Mutating a minibinder against a bacterial COQ10 START domain protein

The target was a bacterial coenzyme Q-binding protein COQ10 START domain-containing protein.

Target sequence: MAEQATKSIIVGAGVGEVFEAWSNFESFPCFMKSIKSVEKRPDGSTHWVADGPVGTKVEWDAETTMFEPNKRIAWHSRDGSPIKTSGQVTFVELGTGQTQVNVTLQWSVPAKKGGETLAHLLTHPDKRLEEDLYHFKVYIEGRKVHA

Starting binder sequence: SLSKEDKLNILMEFFMMGMMMAAAAGPNGGFDFDKFLKKLEKGAELVDEGDEELLEVFKEMAQEATDFFSSNQ

Predicted structure:
């Protein structure tokens, strides 16, 4: 069973500037408050450390699968994982000074006997992604006033 | 005190973390995802109740995650 969440935001910055910020994974802690560090590995994969719920720490590895300048960055979980996750961010230039940023996260859940309560939980909106996108908007738009 | 929306967001975050633990443990069964899902279902049943019992469930899941990531670094 595949699940996904998509969130979008319009930011007052050009697509080149927005794409550059998203392509610099090691800088994510600057605008994604939940991300503590991102480290690029010698094999090209990245190692992520983030805050989890109730004071926990979560760590994972990711591989970039697509890198289209000013258009898209995509990634997925490493091969062999019994739980598959993937994601992408796309950038749409709307006009002078504005870019639409669309983030889609996808994951697969193993087929299981589940209660109606668990199914309801899985459809609950992902508030963290929405908050992270808002912080990115503040970050990228605020750089224009740091002169 | 936690709102219902906050409780559901925390449960969703634990669900995502449980999937990551299952993925990291691999096919050898080092992490019992089905047991973890049962804790999540119990937590979801407690969302409309008072906070105390649900917070204990959160604490149990958080401790399990902390132990898992400490031993699998």
């Amino acid at each position: 069973m595949a699940e996904q969440a998509t969130k979008s935001i319009i930011v007052g910055a050009g697509v080149g500037e927005v794409f550059e910020a998203w392509s610099n994974f090691e800088s994510f802690p600057c605008f994604m408050k939940s991300i503590k560090s991102v480290e690029k590995r010698p094999d090209g994969s990245t190692h992520w450390v983030a805050d989890g719920p109730v004071g926990t720490k979560v760590e994972w590895d990711a591989e970039t699968t697509m890198f289209e300048p000013n258009k898209r960055i995509a990634w997925h979980s490493r091969d062999g994982s019994p739980i598959k996750t993937s994601g992408q961010v796309t950038f749409v230039e709307l006009g002078t000074g504005q870019t639409q940023v669309n983030v889609t996260l996808q994951w697969s859940v193993p087929a299981k006997k589940g209660g109606e309560t668990l199914a309801h939980l899985l459809t609950h909106p992902d508030k963290r992604l929405e908050e992270d996108l808002y912080h990115f908007k503040v970050y990228i738009e605020g750089r224009k006033v740091h002169a | 005190s936690l709102s219902k929306e906050d409780k559901l967001n925390i449960l969703m975050e634990f669900f995502m973390m449980g999937m990551m633990m299952a993925a990291a443990a691999g096919p050898n069964g080092g992490f019992d995802f089905d047991k973890f899902l049962k804790k999540l279902e119990k937590g979801a049943e407690l969302v409309d109740e008072g906070d105390e019992e649900l917070l204990e469930v959160f604490k149990e899941m958080a401790q399990e995650a902390t132990d898992f990531f400490s031993s699998n670094q």

Every structure here, and every gain, loss or lack of change in binding, was computed rather than measured.

The first candidate combined M17→W, M19→S and F68→Y, and was predicted to bind more weakly than the starting design. In the binder's first helix, M17 had rested against the target's P53, T56 and V58, and M19 against its I83 and W107. The mutant could not be placed reliably on the target, so the cause was unclear. The starting design remained the template for further mutation.

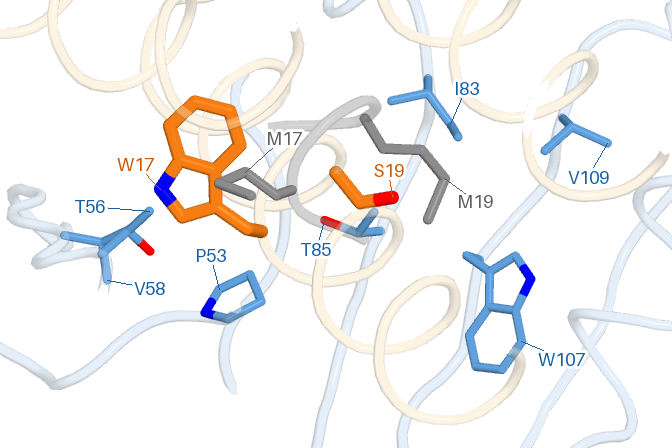
M17→W and M19→S near the target's P53, V58, I83 and W107, with old side chains gray, new ones orange and target residues blue. These views use one predicted model apiece and draw its polar contacts as dashes; some don't hold up in repeat predictions, and the text doesn't count them.

With E13→D, M19→A and A23→S, predicted affinity increased. The shorter D13 preserved the salt bridge to the target's R128. A19 still touched the target's I83 but no longer W107, while S23 lay at the fringe of its S81–P82 loop. Trimming position 19 may have let the helix settle differently, though no mutation was isolated. This became the template.

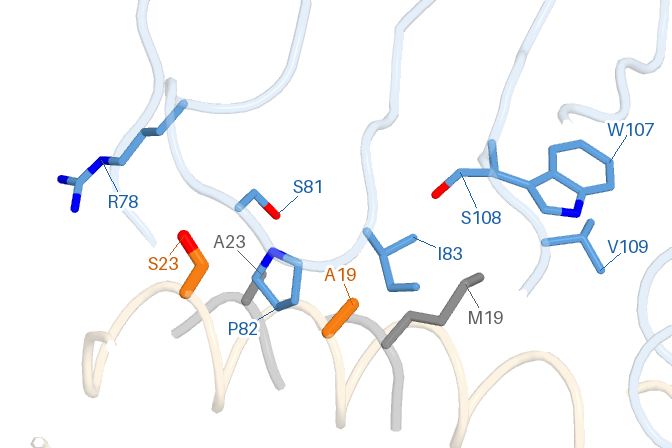
M19→A and A23→S near the target's S81, P82, I83 and W107.

F68→Y alone, in the third helix, left predicted affinity about the same. Neither ring held a consistent contact with the target, so the added hydroxyl had no evident partner there. The template was retained.

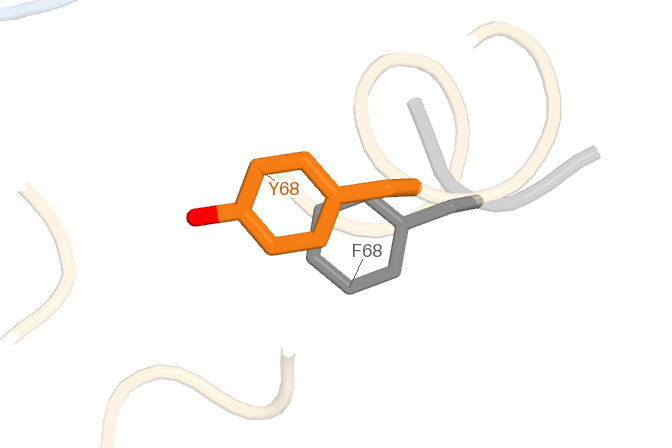
F68→Y, with no target residue close enough to be drawn.

The candidate carrying M12→Q, F15→Y and A19→S was a better predicted binder. Q12 gave up methionine's contact with the target's W107, kept L122 and formed a hydrogen bond to the T123 backbone, something an amide is well suited to do. Y15 stayed on the target's L122 but left I83 and P110, and position 19 moved from I83 to V109. The whole binder shifted, bringing its M20 against the target's I83 and W107. Credit could not be divided among the mutations, and all three entered the template.

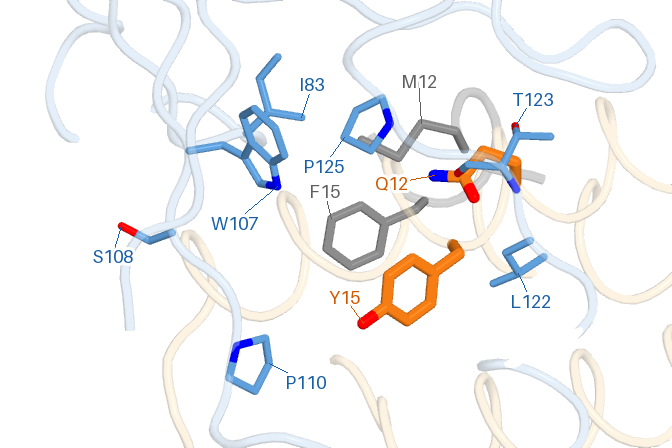
M12→Q and F15→Y near the target's I83, W107, P110, L122 and T123.

E45→Y, in the second helix, made the modelled interaction much weaker. The glutamate had only grazed the target's T117, and the mutant had no dependable placement. So marginal a contact did not explain the loss, and E45 stayed.

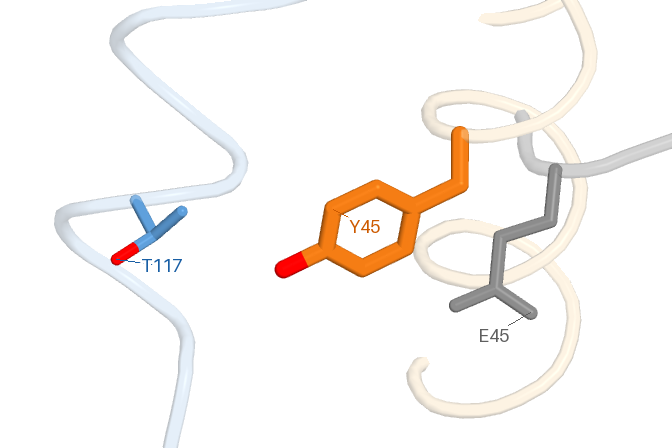
E45→Y near the target's T117.

Together, M21→L, S23→Y and E41→Y were predicted to make binding much weaker. The binder's S23 had hydrogen-bonded to the target backbone at S108 and V109, and its E41 to the backbone at G115, while M21 had only brushed P82 and I83. Bulky rings may not have fitted those close polar contacts, but the mutant's position was too uncertain to tell. All three were discarded.

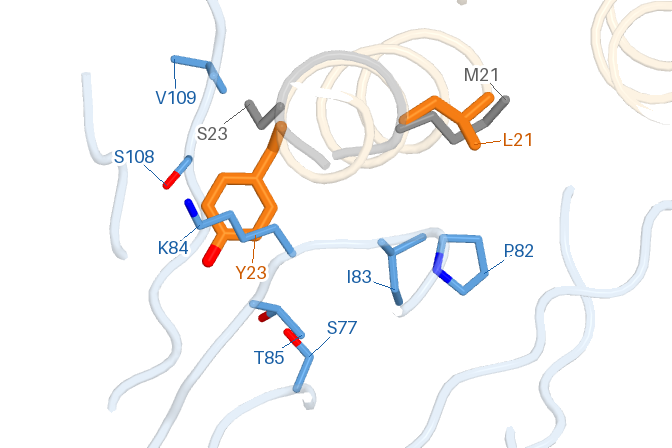
S23→Y and M21→L laid onto the earlier design's pose, near the target's P82, I83, K84, S108 and V109.

Y15→Q gave an essentially unchanged predicted affinity. Glutamine maintained the contact with the target's L122 and also reached L118, suggesting that an aromatic ring was not essential at this stage. The template kept Y15.

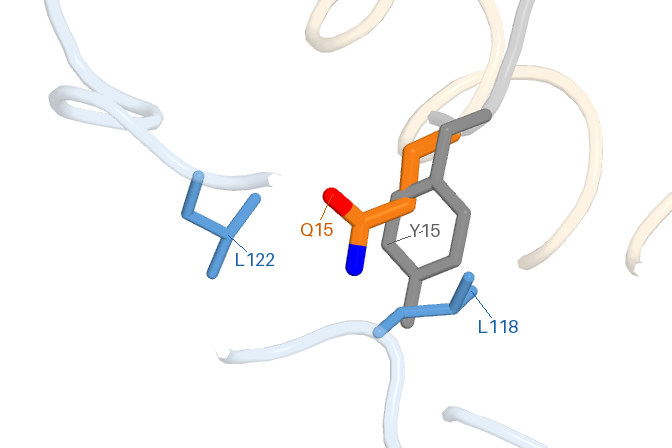
Y15→Q near the target's L118 and L122.

F33→N produced a poorer predicted binder. This second-helix phenylalanine had lain against the target's P110, which asparagine scarcely reached. The binder's A24 and F68 also lost contact with the target's I83 and P82, respectively. Proline offers a nonpolar surface that probably suited a ring better than a small amide, and F33 was kept.

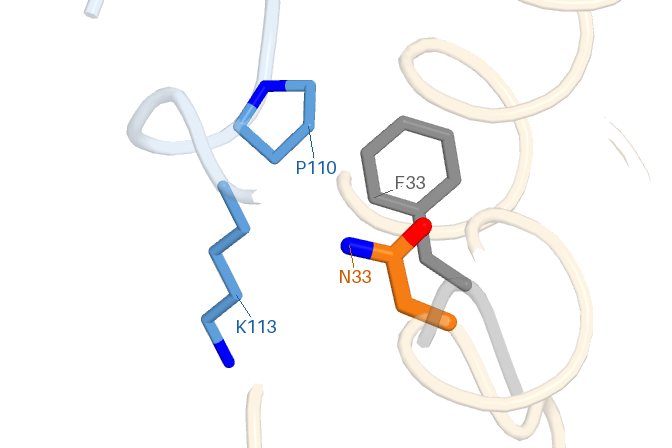
F33→N near the target's P110 and K113.

With I10→L, predicted affinity decreased sharply. I10, in the first helix, had made only glancing contact with the target's P53 and V54, and the mutant could not be positioned with any certainty. The contacts offered no explanation for so large an effect from an isomer. The template was unchanged.

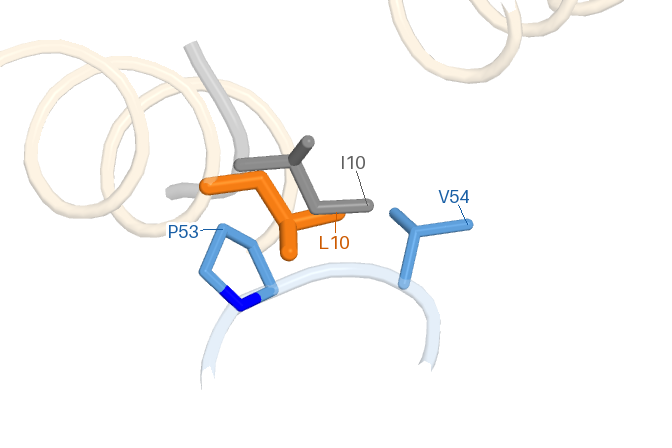
I10→L near the target's P53 and V54.

The A44→Y candidate was predicted to bind more tightly. From the second helix, alanine had hardly reached the target's T117 and L121, whereas tyrosine rested against L121. The binder's F33 and L37 also gained contacts with the target's V109 and L118, respectively, although E41 lost its backbone hydrogen bond. Covering the leucine with a larger side chain plausibly helped, and Y44 joined the template.

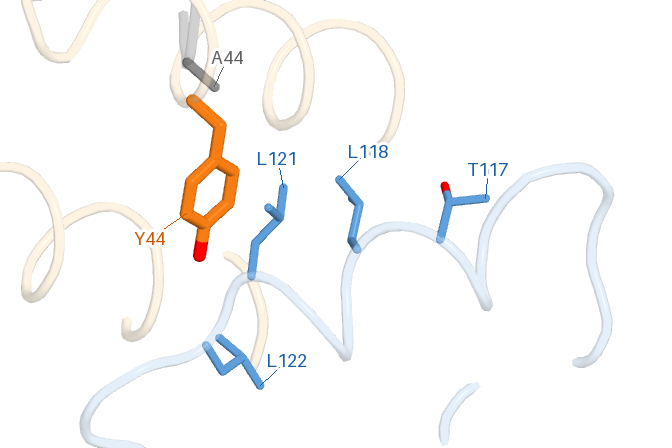
A44→Y near the target's T117, L118, L121 and L122.

F68→Y was tried again on this template, and the modelled interaction got stronger. By now the binder's F68 sat against the target's P82. Tyrosine preserved that contact and added a hydrogen bond to the P82 backbone. The mutation that had been neutral earlier apparently helped once a partner lay within reach, and it was carried forward.

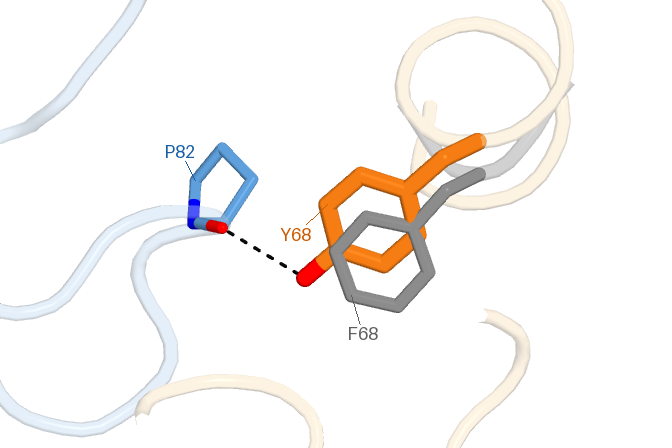
F68→Y near the target's P82.

M16→I increased predicted affinity. Methionine, in the middle of the first helix, had touched the target's W107 and P125. Isoleucine held both and added L122, while the neighbouring Y15 gained a hydrogen bond to the target's L118 backbone. A compact, branched side chain seemed to fit this hydrophobic patch more snugly, and I16 went into the template.

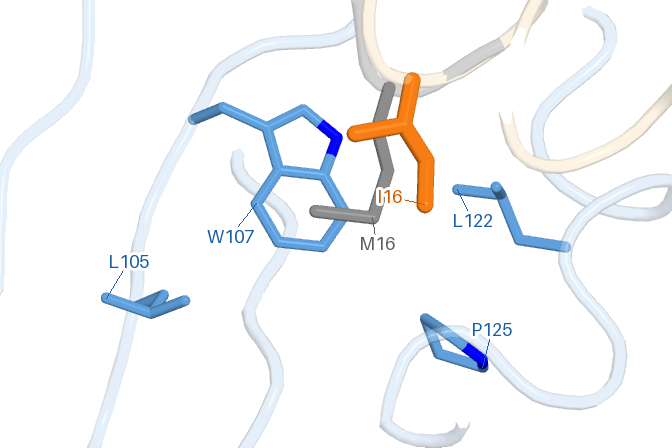
M16→I near the target's W107, L122 and P125.

The combination of M17→W, S23→A and F69→L was predicted to bind about as tightly as the template. W17 kept the target's P53 and V58 and extended to G52, W60 and I83. However, A23 lacked serine's hydrogen bond to the target's S108 backbone, and L69, in the third helix, no longer reached I83. Gains and losses may have cancelled, or each may have mattered little. None was adopted.

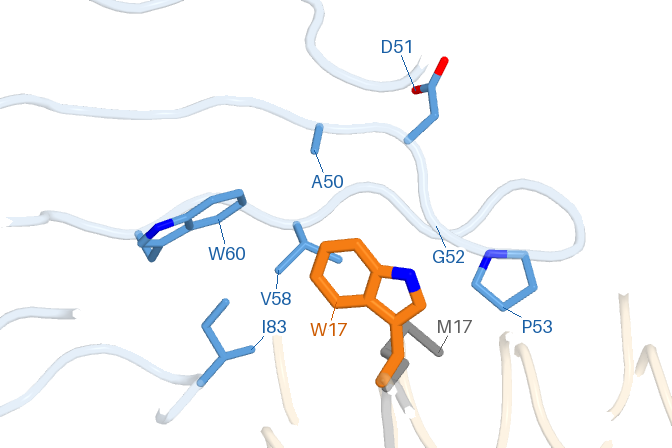
M17→W near the target's G52, P53, V58, W60 and I83.

S19→I yielded a much poorer predicted binder. Serine had sat against the target's V109, whereas isoleucine contacted I83 and W107, as the original methionine had. The binder shifted, and its Q12 lost the hydrogen bond to the target's H124 backbone, though it gained one to T123. Extra bulk here probably displaced the helix, so a more hydrophobic contact came at a cost elsewhere. S19 remained.

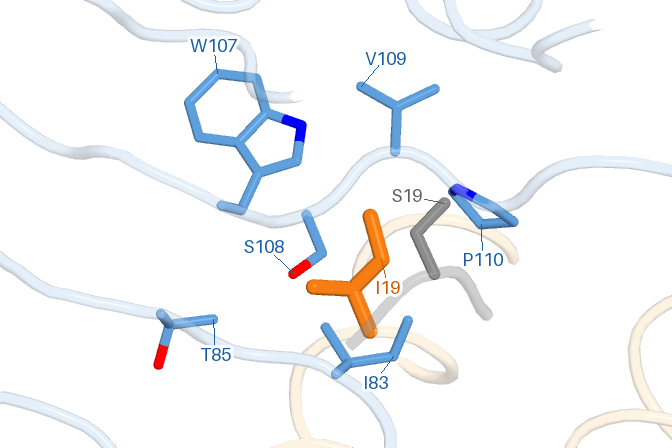
S19→I near the target's I83, W107 and V109.

With I16→F, M21→Q and Y44→M, the modelled interaction became far weaker. F16 held none of isoleucine's contacts with the target's W107, L122 and P125. Q21 was peripheral, like the methionine before it, and M44 still touched the target's L121 while adding T117 and H120. A ring too large for position 16 was the likeliest cause, although it was not tested alone. The candidate was set aside.

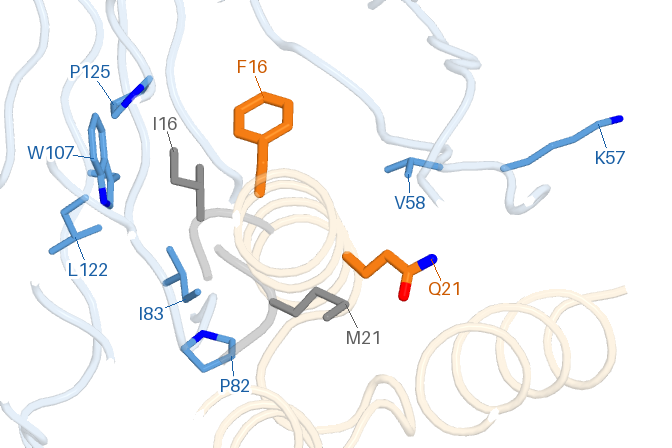
I16→F and M21→Q near the target's V58, I83, W107, L122 and P125.

V47→I made no appreciable difference to predicted affinity. Neither side chain at this second-helix position engaged the target consistently, and V47 was retained.

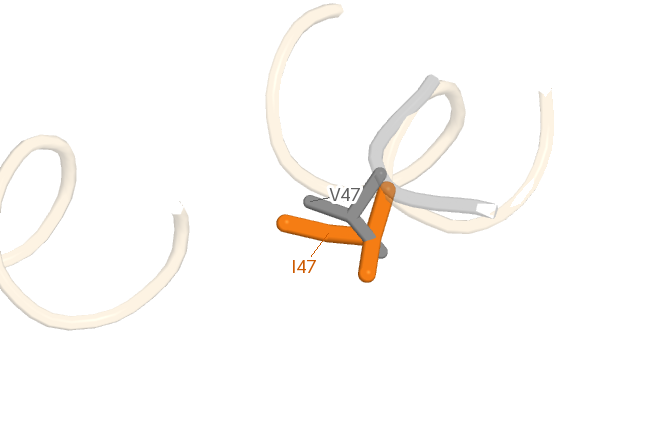
V47→I, with no target residue near enough to be drawn.

For M61→L, in the third helix, the modelled interaction stayed about as strong. Neither methionine nor leucine made lasting contact with the target, and the template kept M61.

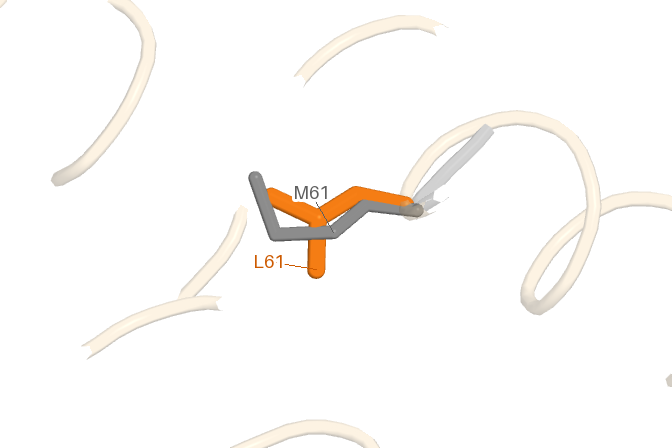
M61→L, with no target residue within drawing range.

D13→E restored the original glutamate and left predicted affinity roughly level. Both acids touched the target's P53 and formed a salt bridge with its R128, suggesting that side-chain length mattered little. D13 stayed.

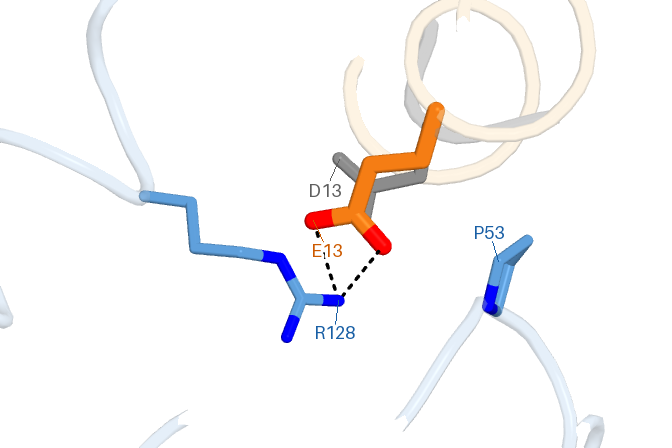
D13→E near the target's P53 and R128.

The best design overall was therefore the template established by M16→I. It carried M12→Q, E13→D, F15→Y, M16→I, M19→S, A23→S, A44→Y and F68→Y, had a confidently modelled interface, and was predicted to bind much more tightly than the starting design.

Final binder sequence: SLSKEDKLNILQDFYIMGSMMASAAGPNGGFDFDKFLKKLEKGYELVDEGDEELLEVFKEMAQEATDYFSSNQ

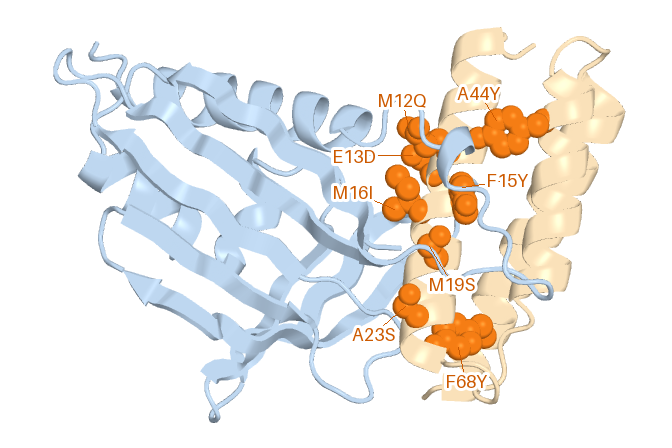
The whole final complex, with the target pale blue, the binder pale orange and side chains that differ from the start shown as orange spheres.

Against this target, the predictions favored a first helix with hydrophobic side chains of the right size. Isoleucine suited binder position 16, against the target's W107, L122 and P125, and a small residue such as serine suited position 19, beside V109. The binder's M20 covered the target's I83 and W107, while F14 and M17 lay against P53. From the other helices, the predictions favored rings at positions 33 and 44, against the target's P110 and L121, and tyrosine at 68, provided it could reach the P82 backbone.

Around these contacts, the favored design offered polar partners to the target's backbone: Q12 to T123 and H124, Y15 to L118 and A119, and S23 to S108, although positions 15 and 23 were changed in some candidates without a net predicted loss. Either acid served at position 13, opposite the target's R128.

The predictions argued against isoleucine at binder position 19, asparagine at 33, leucine at 10 and tyrosine at 45, the last two for unexplained reasons. Large rings at 16, 23 and 41 were also suspect, but appeared only alongside other mutations. Conservative changes away from the interface, at 47 and 61, brought no predicted benefit.